The target is a bacterial carrier domain-containing protein.

Target sequence: MTKPEVIEVIKKNIVDNLDDIELDEIDASKSMKDYGANSLDIIEVVSCSMRDLDIKIPRSELADIGDIDGLADKFLEHVEE

Starting nanobody (VHH), with each chain numbered sequentially as shown: ELQLVESGGGLVQAGGSLTVSCAASGRPLFVYPTGWSRQAPGKERELVAVITIRGNTNYADTVKGRFTISRDNAKNTLYLQMNSLKPEDTAMYYCAAMRSPRRPPDYWGQGTQVTVSG

Modelled complex:
């Protein structure tokens, strides 16, 4: 999978877990918090995305991720394993 | 919002082949686990084939070896190639998409009828 494809999976999970946002409104340079996500929303989006991508990432590796681009980079490292 | 429209159903002789298609719009199809379900008259809907976001496929035992699921991401389209068709394959075939490979489908098409005679 490519980074743009990984970003689309993350965006789909954002749209499915947050109300009142559309897929084309999401800028990957922004964080999920910028779109109103709380900590539980973020956990759910990350969990759904890891399940969709068939990857497992320790929570300690995810603690420093600030924006959607950074999350996609982390996911992509594990997809290619 | 993801919308799914099936096509390609019809009447086919036993032993024949048919491909049904599912055109997706509104969202990329590849971001969902997707699949085909079928419902014969008077029976419960049965999941027959699935393809994961990463492209792995699984089939019901009743169709394994005869049916092939595939996805064309550029055309945003899901396919089911059905070979060696039997009268028992007669059903309404539905395209479905799920939030997760282990959850019930969240999105359905309206279906396309496949009828196998003989």

All structures and binding effects described here are computed predictions rather than measurements.

Round 1 makes the edit F30H in CDR1, where the binder's Phe30 rests against Glu5 and Glu8 on a target helix. Per the model, F30H probably impairs recognition of the target severely, and the starting design remains the template. The variant cannot be placed reliably on the target, so the contacts of His30 are unknown. A smaller, more polar ring may be a poor cover for the aliphatic stems of the glutamates.

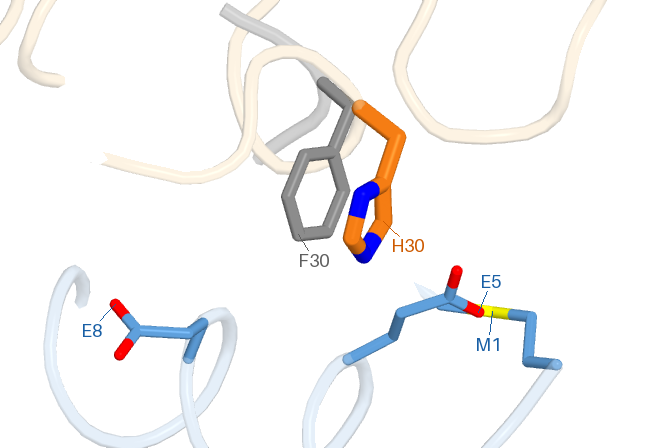
F30H with target Met1, Glu5 and Glu8, showing the old side chain in gray, the new one in orange and target residues in blue. Throughout, dashed lines are the polar contacts of just the one model drawn; some don't hold up in repeat predictions, and the text doesn't count them.

Round 2 introduces I53V in CDR2, where Ile53 lies against target Met1 and Asp52. In this binder, I53V is predicted to improve binding, and the variant becomes the template. Val53 touches the same residues, so the contacts do not explain the gain, although a shorter branched side chain may fit more easily.

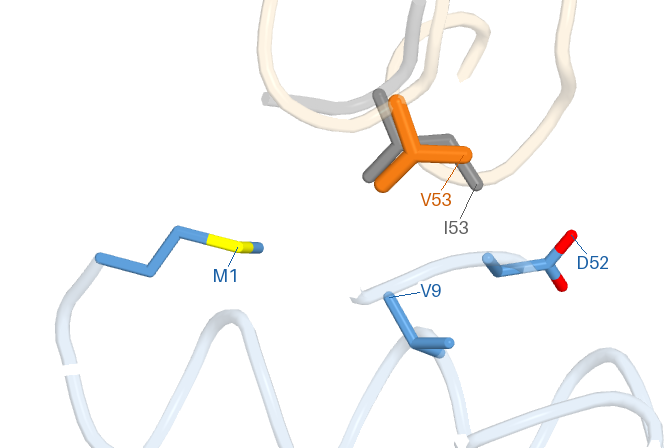
I53V with target Met1, Val9 and Asp52.

Round 3 tests P33H in CDR1, at a proline that only grazes target Asp52. Computed affinity declines from that of the template, and Pro33 stays. His33 makes the same marginal contact, which leaves the cause unclear; the proline may help by restraining the binder's backbone.

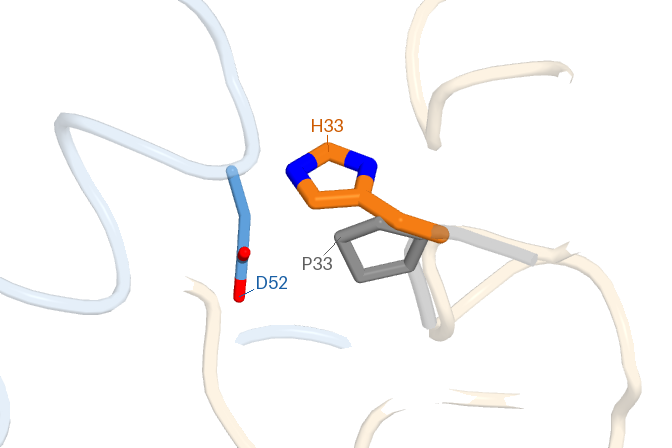
P33H with target Asp52.

Round 4 makes R54V in CDR2, where Arg54 leans on target Leu53 and Val79. It would seem that R54V leaves predicted affinity about where it was, and the edit is not adopted. Val54 keeps the contact with Leu53 but not Val79, suggesting that nonpolar contact with the leucine matters more here than positive charge.

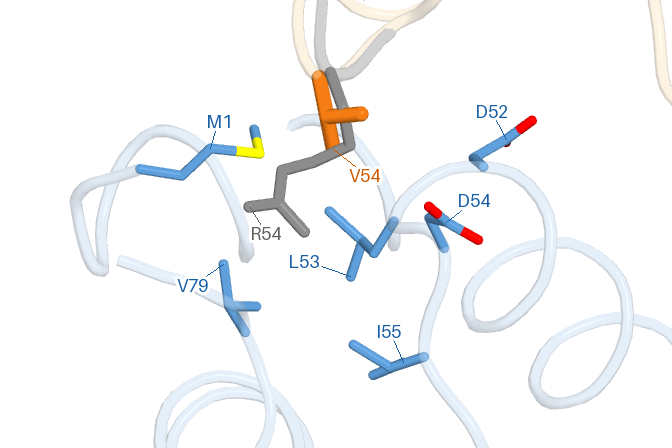
R54V with target residues including Leu53, Asp54 and Val79.

Round 5 introduces Y32D in CDR1, replacing a tyrosine that lies along target Lys12. Y32D yields a binder expected to grip the target less firmly than the template, and it is dropped. Asp32 forms a salt bridge with Lys12 but also sits close to target Asp16. Repulsion between the carboxylates, together with the loss of ring packing, plausibly outweighs the new ion pair.

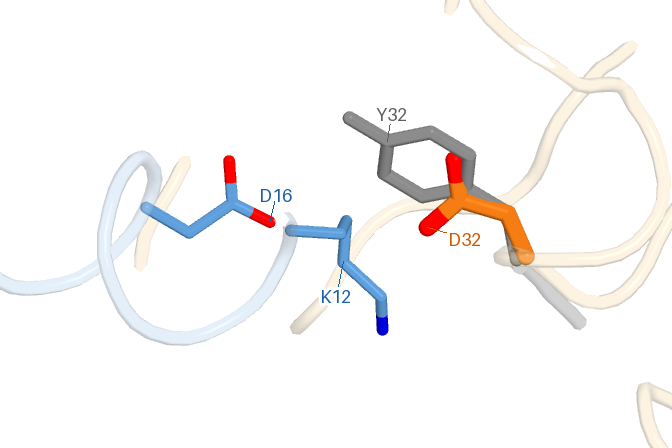
Y32D with target Lys12 and Asp16.

Round 6 tests R103N in CDR3, where Arg103 contacts target Asp16 and Asn17. According to the model, R103N probably leaves recognition intact, and the template is unchanged. Asn103 hydrogen-bonds to the backbone of Asp16, while binder Tyr32 and Ser100 gain hydrogen bonds to target Asp16 and Glu44, respectively. Binder Arg27 loses its contact with target Leu23, and the gains and losses may cancel.

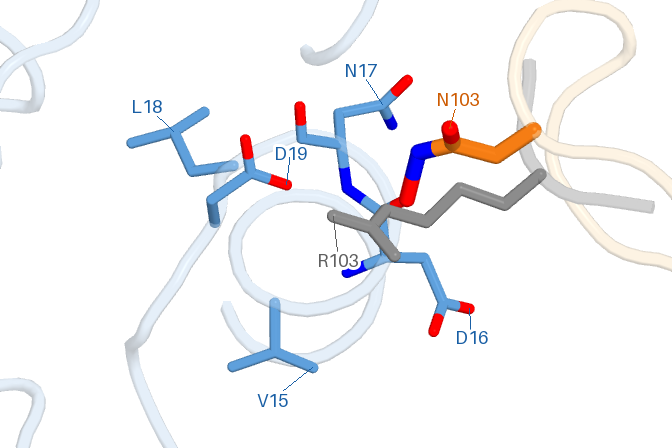
R103N with the target segment from Val15 to Asp19.

Round 7 makes R102G in CDR3, at an arginine that merely brushes target Glu44. When introduced into this binder, R102G improves modelled binding, and it joins I53V in the template. Gly102 has no lasting target contact, but its neighbors shift. Binder Arg99 trades a salt bridge with target Asp16 for a backbone hydrogen bond to target Lys12, and binder Pro101 settles against target Asp52. The benefit is probably indirect, with glycine's flexibility letting the loop reseat.

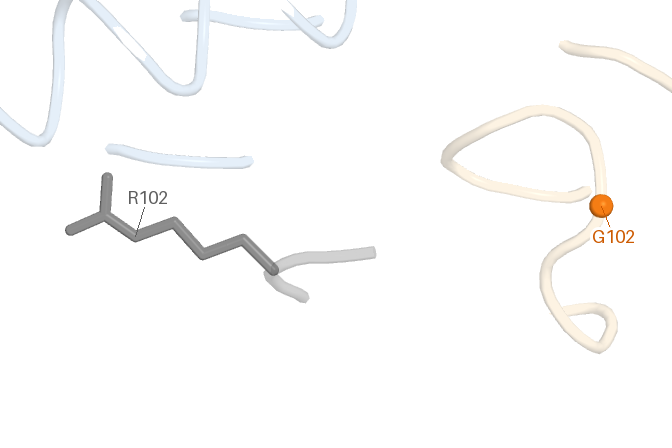
R102G, with the previous binder superimposed on the new pose.

Round 8 combines R99K/P101A/D106E in CDR3. Beforehand, Arg99 has its backbone bond to target Lys12 and rests on Asp16, Pro101 lies against target Arg51 and Asp52, and Asp106 has no stable target partner. Computed affinity shows a large improvement over the template, and all three edits are carried forward. Lys99 keeps the bond to Lys12, Ala101 lies against Arg51 and forms backbone hydrogen bonds to Arg51 and Asp52, and Glu106 remains unengaged. Binder Ser100 now nestles against target Cys48 and hydrogen-bonds to its backbone and to Asp52. Replacing proline frees a backbone NH and may permit this network, although no edit is tested alone.

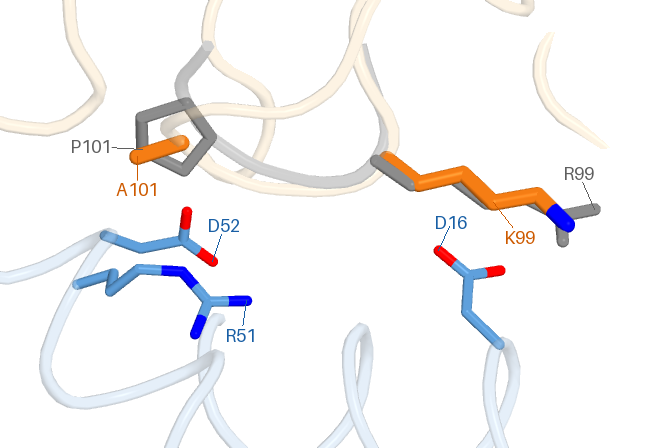
R99K/P101A with target Asp16, Arg51 and Asp52.

Round 9 introduces R54S in CDR2, where Arg54 now rests on target Leu53 and hydrogen-bonds to its backbone. R54S appears to leave predicted affinity lower, and the template stands. Ser54 preserves the hydrogen bond without the packing. Elsewhere, binder Val53 gains contact with target Met1, and binder Ser100 loses its bond to the target Cys48 backbone. Since valine is tolerated in round 4, serine probably offers too little nonpolar surface.

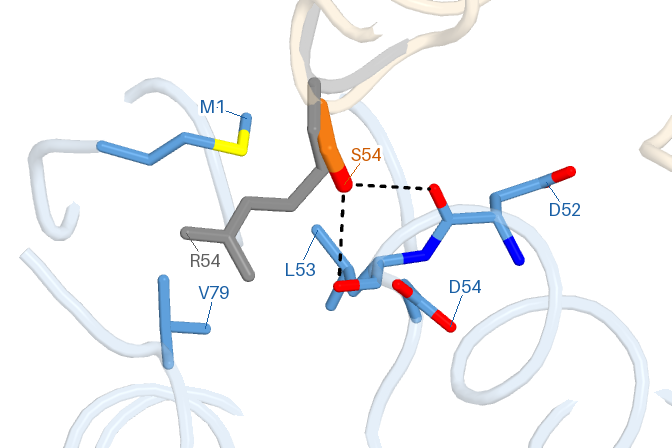
R54S with target residues including Met1, Leu53 and Val79.

Round 10 tests F30K, at the CDR1 ring that covers target Glu5 and Glu8. F30K yields a binder predicted to hold the target far less firmly, and Phe30 is retained. Despite its complementary charge, Lys30 finds no persistent partner. Together with F30H, this suggests that the acidic patch is better matched by a broad nonpolar ring than by a polar or positive side chain.

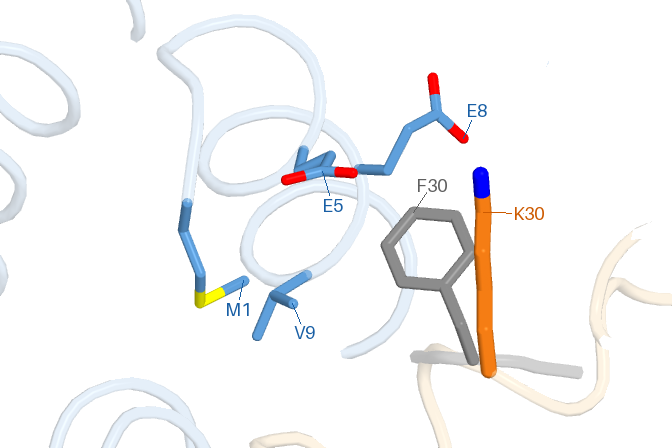
F30K with target Met1, Glu5, Glu8 and Val9.

Round 11 combines V53I in CDR2 with A101I/E106L in CDR3. In the template, Val53 touches target Asp52, Ala101 bonds through its backbone to target Arg51 and Asp52, and Glu106 makes no sustained contact. Per the model, the combination probably impairs recognition greatly, and it is discarded. Ile53 still touches Asp52, Ile101 disengages, and Leu106 only skims target Asp16. Binder Lys99 and Ser100 lose their hold on target Lys12 and Cys48, respectively. A bulky residue at 101 may dislodge CDR3, but the edits' effects cannot be separated.

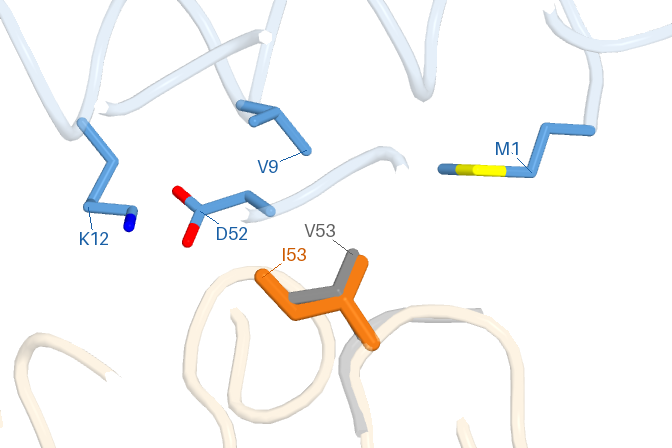
V53I with target Met1, Val9, Lys12 and Asp52.

Round 12 makes R54G, removing the CDR2 side chain that contacts target Leu53 and bonds to its backbone. In this binder, R54G is predicted to impair binding, and it is not kept. Gly54 loses both interactions and has only a glancing contact with target Asp52. As the valine and serine variants suggest, this position seems to need enough side chain to pack against the leucine.

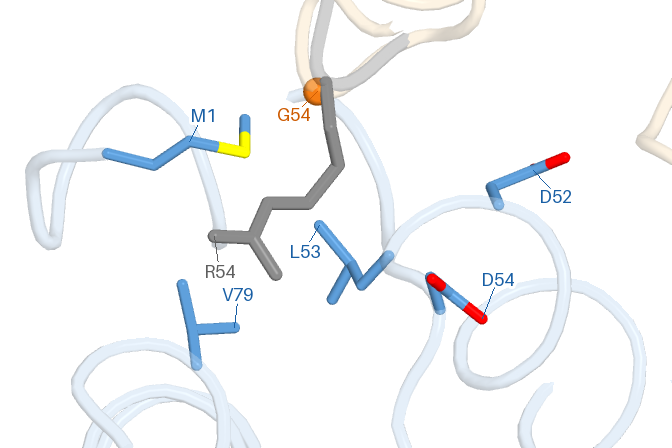
R54G with target residues including Asp52, Leu53 and Val79.

Round 13 introduces Y32N/K99N/S100L across CDR1 and CDR3. Binder Tyr32 and Lys99 both engage target Lys12, while Ser100 hydrogen-bonds to target Cys48 and Asp52. Computed affinity falls steeply from that of the template, which is retained. Asn32 only grazes Lys12, Asn99 brushes target Asp16, and Leu100 scarcely meets Cys48 and Asp52. The binder's unedited Ala101 also loses its backbone bonds to target Arg51 and Asp52. Leucine's bulk and lack of a hydroxyl could unravel this network, though the other edits may share responsibility.

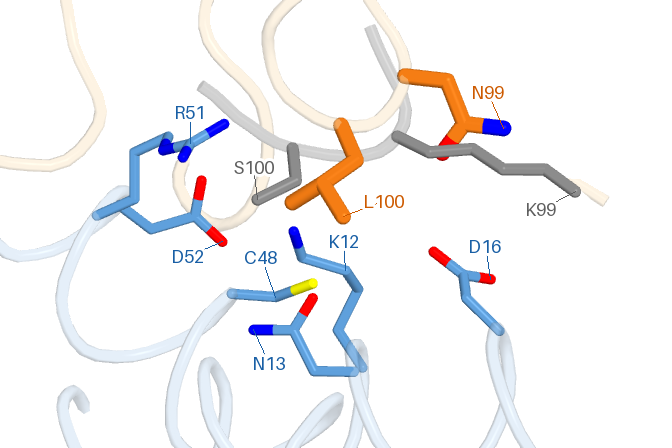
K99N/S100L with target residues including Lys12, Asp16, Cys48 and Asp52.

Round 14 tests V53I/K99R/A101P, restoring the starting residues at these CDR2 and CDR3 positions. Val53 currently touches target Asp52, Lys99 bonds to target Lys12, and Ala101 bonds to target Arg51 and Asp52. It would seem that the set leaves modelled affinity much lower, and it is rejected. Ile53 keeps its contact, and Arg99 keeps its backbone bond while adding a salt bridge to target Asp16. Pro101 lies against Arg51 and Asp52 without hydrogen bonds, and binder Ser100 loses its interactions with target Cys48 and Asp52. This supports the inference that the network around positions 100 and 101 underlies the gain in round 8; keeping Glu106 does not preserve that gain here.

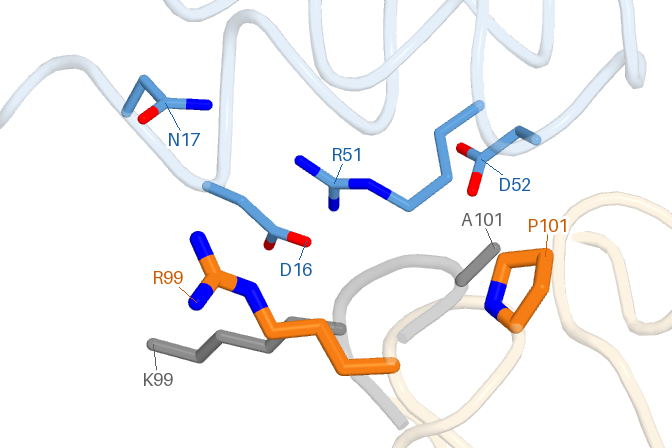
K99R/A101P with target Asp16, Asn17, Arg51 and Asp52.

Round 15 combines F30Y/Y32Q/R54L in CDR1 and CDR2, where Phe30 covers target Glu5 and Glu8, Tyr32 lies along target Lys12, and Arg54 engages target Leu53. The resulting binder is expected to grip less firmly than the template, and it is set aside. Each new residue keeps those partners, although Leu54 lacks the hydrogen bond to the Leu53 backbone. Binder Tyr30, Val53 and Leu54 also reach target Met1, and binder Arg27 reaches Lys12. The added packing does not bring a better prediction, and the contacts single out no edit as the cause.

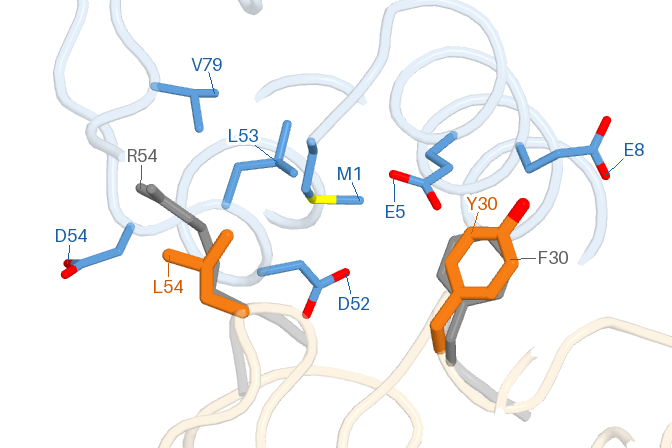
F30Y/R54L with target residues including Met1, Glu5, Glu8 and Leu53.

Round 16 makes R27H in CDR1, where Arg27 forms a salt bridge with target Asp16 and leans on target Leu23. Per the model, R27H probably leaves recognition intact, and the template keeps Arg27. His27 holds the Leu23 contact without the salt bridge, implying that this ion pair contributes little overall.

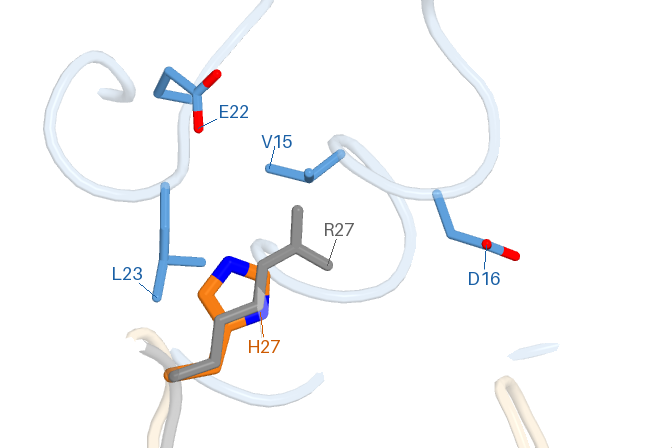
R27H with target Val15, Asp16, Glu22 and Leu23.

Round 17 introduces S100R in CDR3, at the serine that sits against target Cys48 and hydrogen-bonds to its backbone and to target Asp52. Placed in this binder, S100R sharply impairs predicted binding, and Ser100 stays. Arg100 still touches Cys48 and gains a salt bridge with target Glu44, but the serine's hydrogen bonds are gone. This single edit suggests that a short hydroxyl side chain, bonding close to the helix, is worth more here than a long charged one.

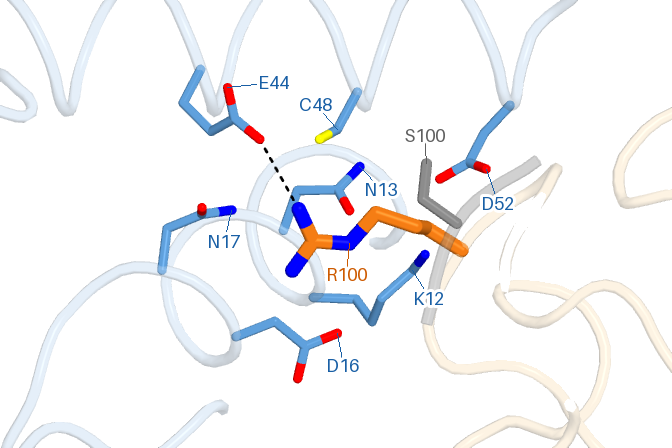
S100R with target residues including Glu44, Cys48 and Asp52.

Round 18 tests V53I/K99R/A101I in CDR2 and CDR3. Val53 again starts against target Asp52, with Lys99 bonded to target Lys12 and Ala101 to target Arg51 and Asp52. Computed affinity shows a large decline, and the template is unchanged. Ile53 and Arg99 preserve the earlier contacts, and Arg99 also rests on target Asp16, but Ile101 loses the backbone bonds and only skims Arg51. Binder Ser100 gains a hydrogen bond to Arg51 while parting from target Cys48. The resemblance to round 11 points to crowding at position 101, although both variants also carry Ile53, itself less favorable than valine in round 2.

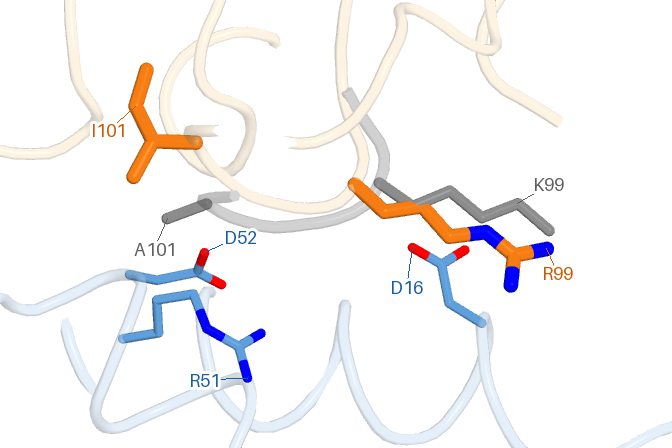
K99R/A101I with target Asp16, Arg51 and Asp52.

The best design overall is the template from round 8, carrying I53V/R99K/P101A/R102G/D106E. It is predicted to bind far better than the starting nanobody, and its interface is modelled with confidence.

Final sequence: ELQLVESGGGLVQAGGSLTVSCAASGRPLFVYPTGWSRQAPGKERELVAVITVRGNTNYADTVKGRFTISRDNAKNTLYLQMNSLKPEDTAMYYCAAMKSAGRPPEYWGQGTQVTVSG

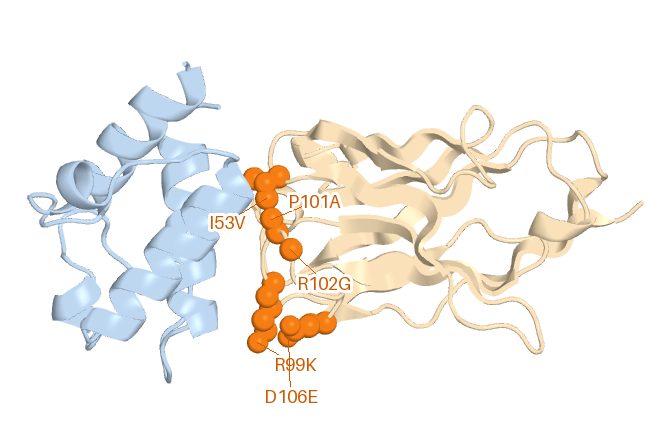
The final complex, with the target in pale blue, the binder in pale orange and side chains that differ from the start as orange spheres.

The predictions favor a binder whose CDR1 lays nonpolar side chains along the target helix bearing Glu5, Glu8, Val9 and Lys12. Phenylalanine is preferred at binder position 30, where histidine and lysine are very costly, and tyrosine is preferred to an acid at 32, near target Asp16. Binder Val31 also packs against this helix and bonds to Lys12 through its backbone, but is never varied. Position 27 accepts arginine or histidine against target Leu23. In CDR2, the predictions favor valine over isoleucine at 53, and a side chain at 54 that can pack against target Leu53, such as arginine or valine rather than serine or glycine.

In CDR3, the predictions favor small residues and hydrogen bonds involving the backbone: Lys99 bonded to target Lys12, Ser100 to target Cys48 and Asp52, and Ala101 to target Arg51 and Asp52, followed by glycine at 102. They disfavor bulky residues at 100 and, on the evidence of combined edits only, proline or isoleucine at 101. Charge matching alone is a poor guide on this target, since new salt bridges do not compensate in the model when the aromatic packing or the CDR3 hydrogen bonds are lost.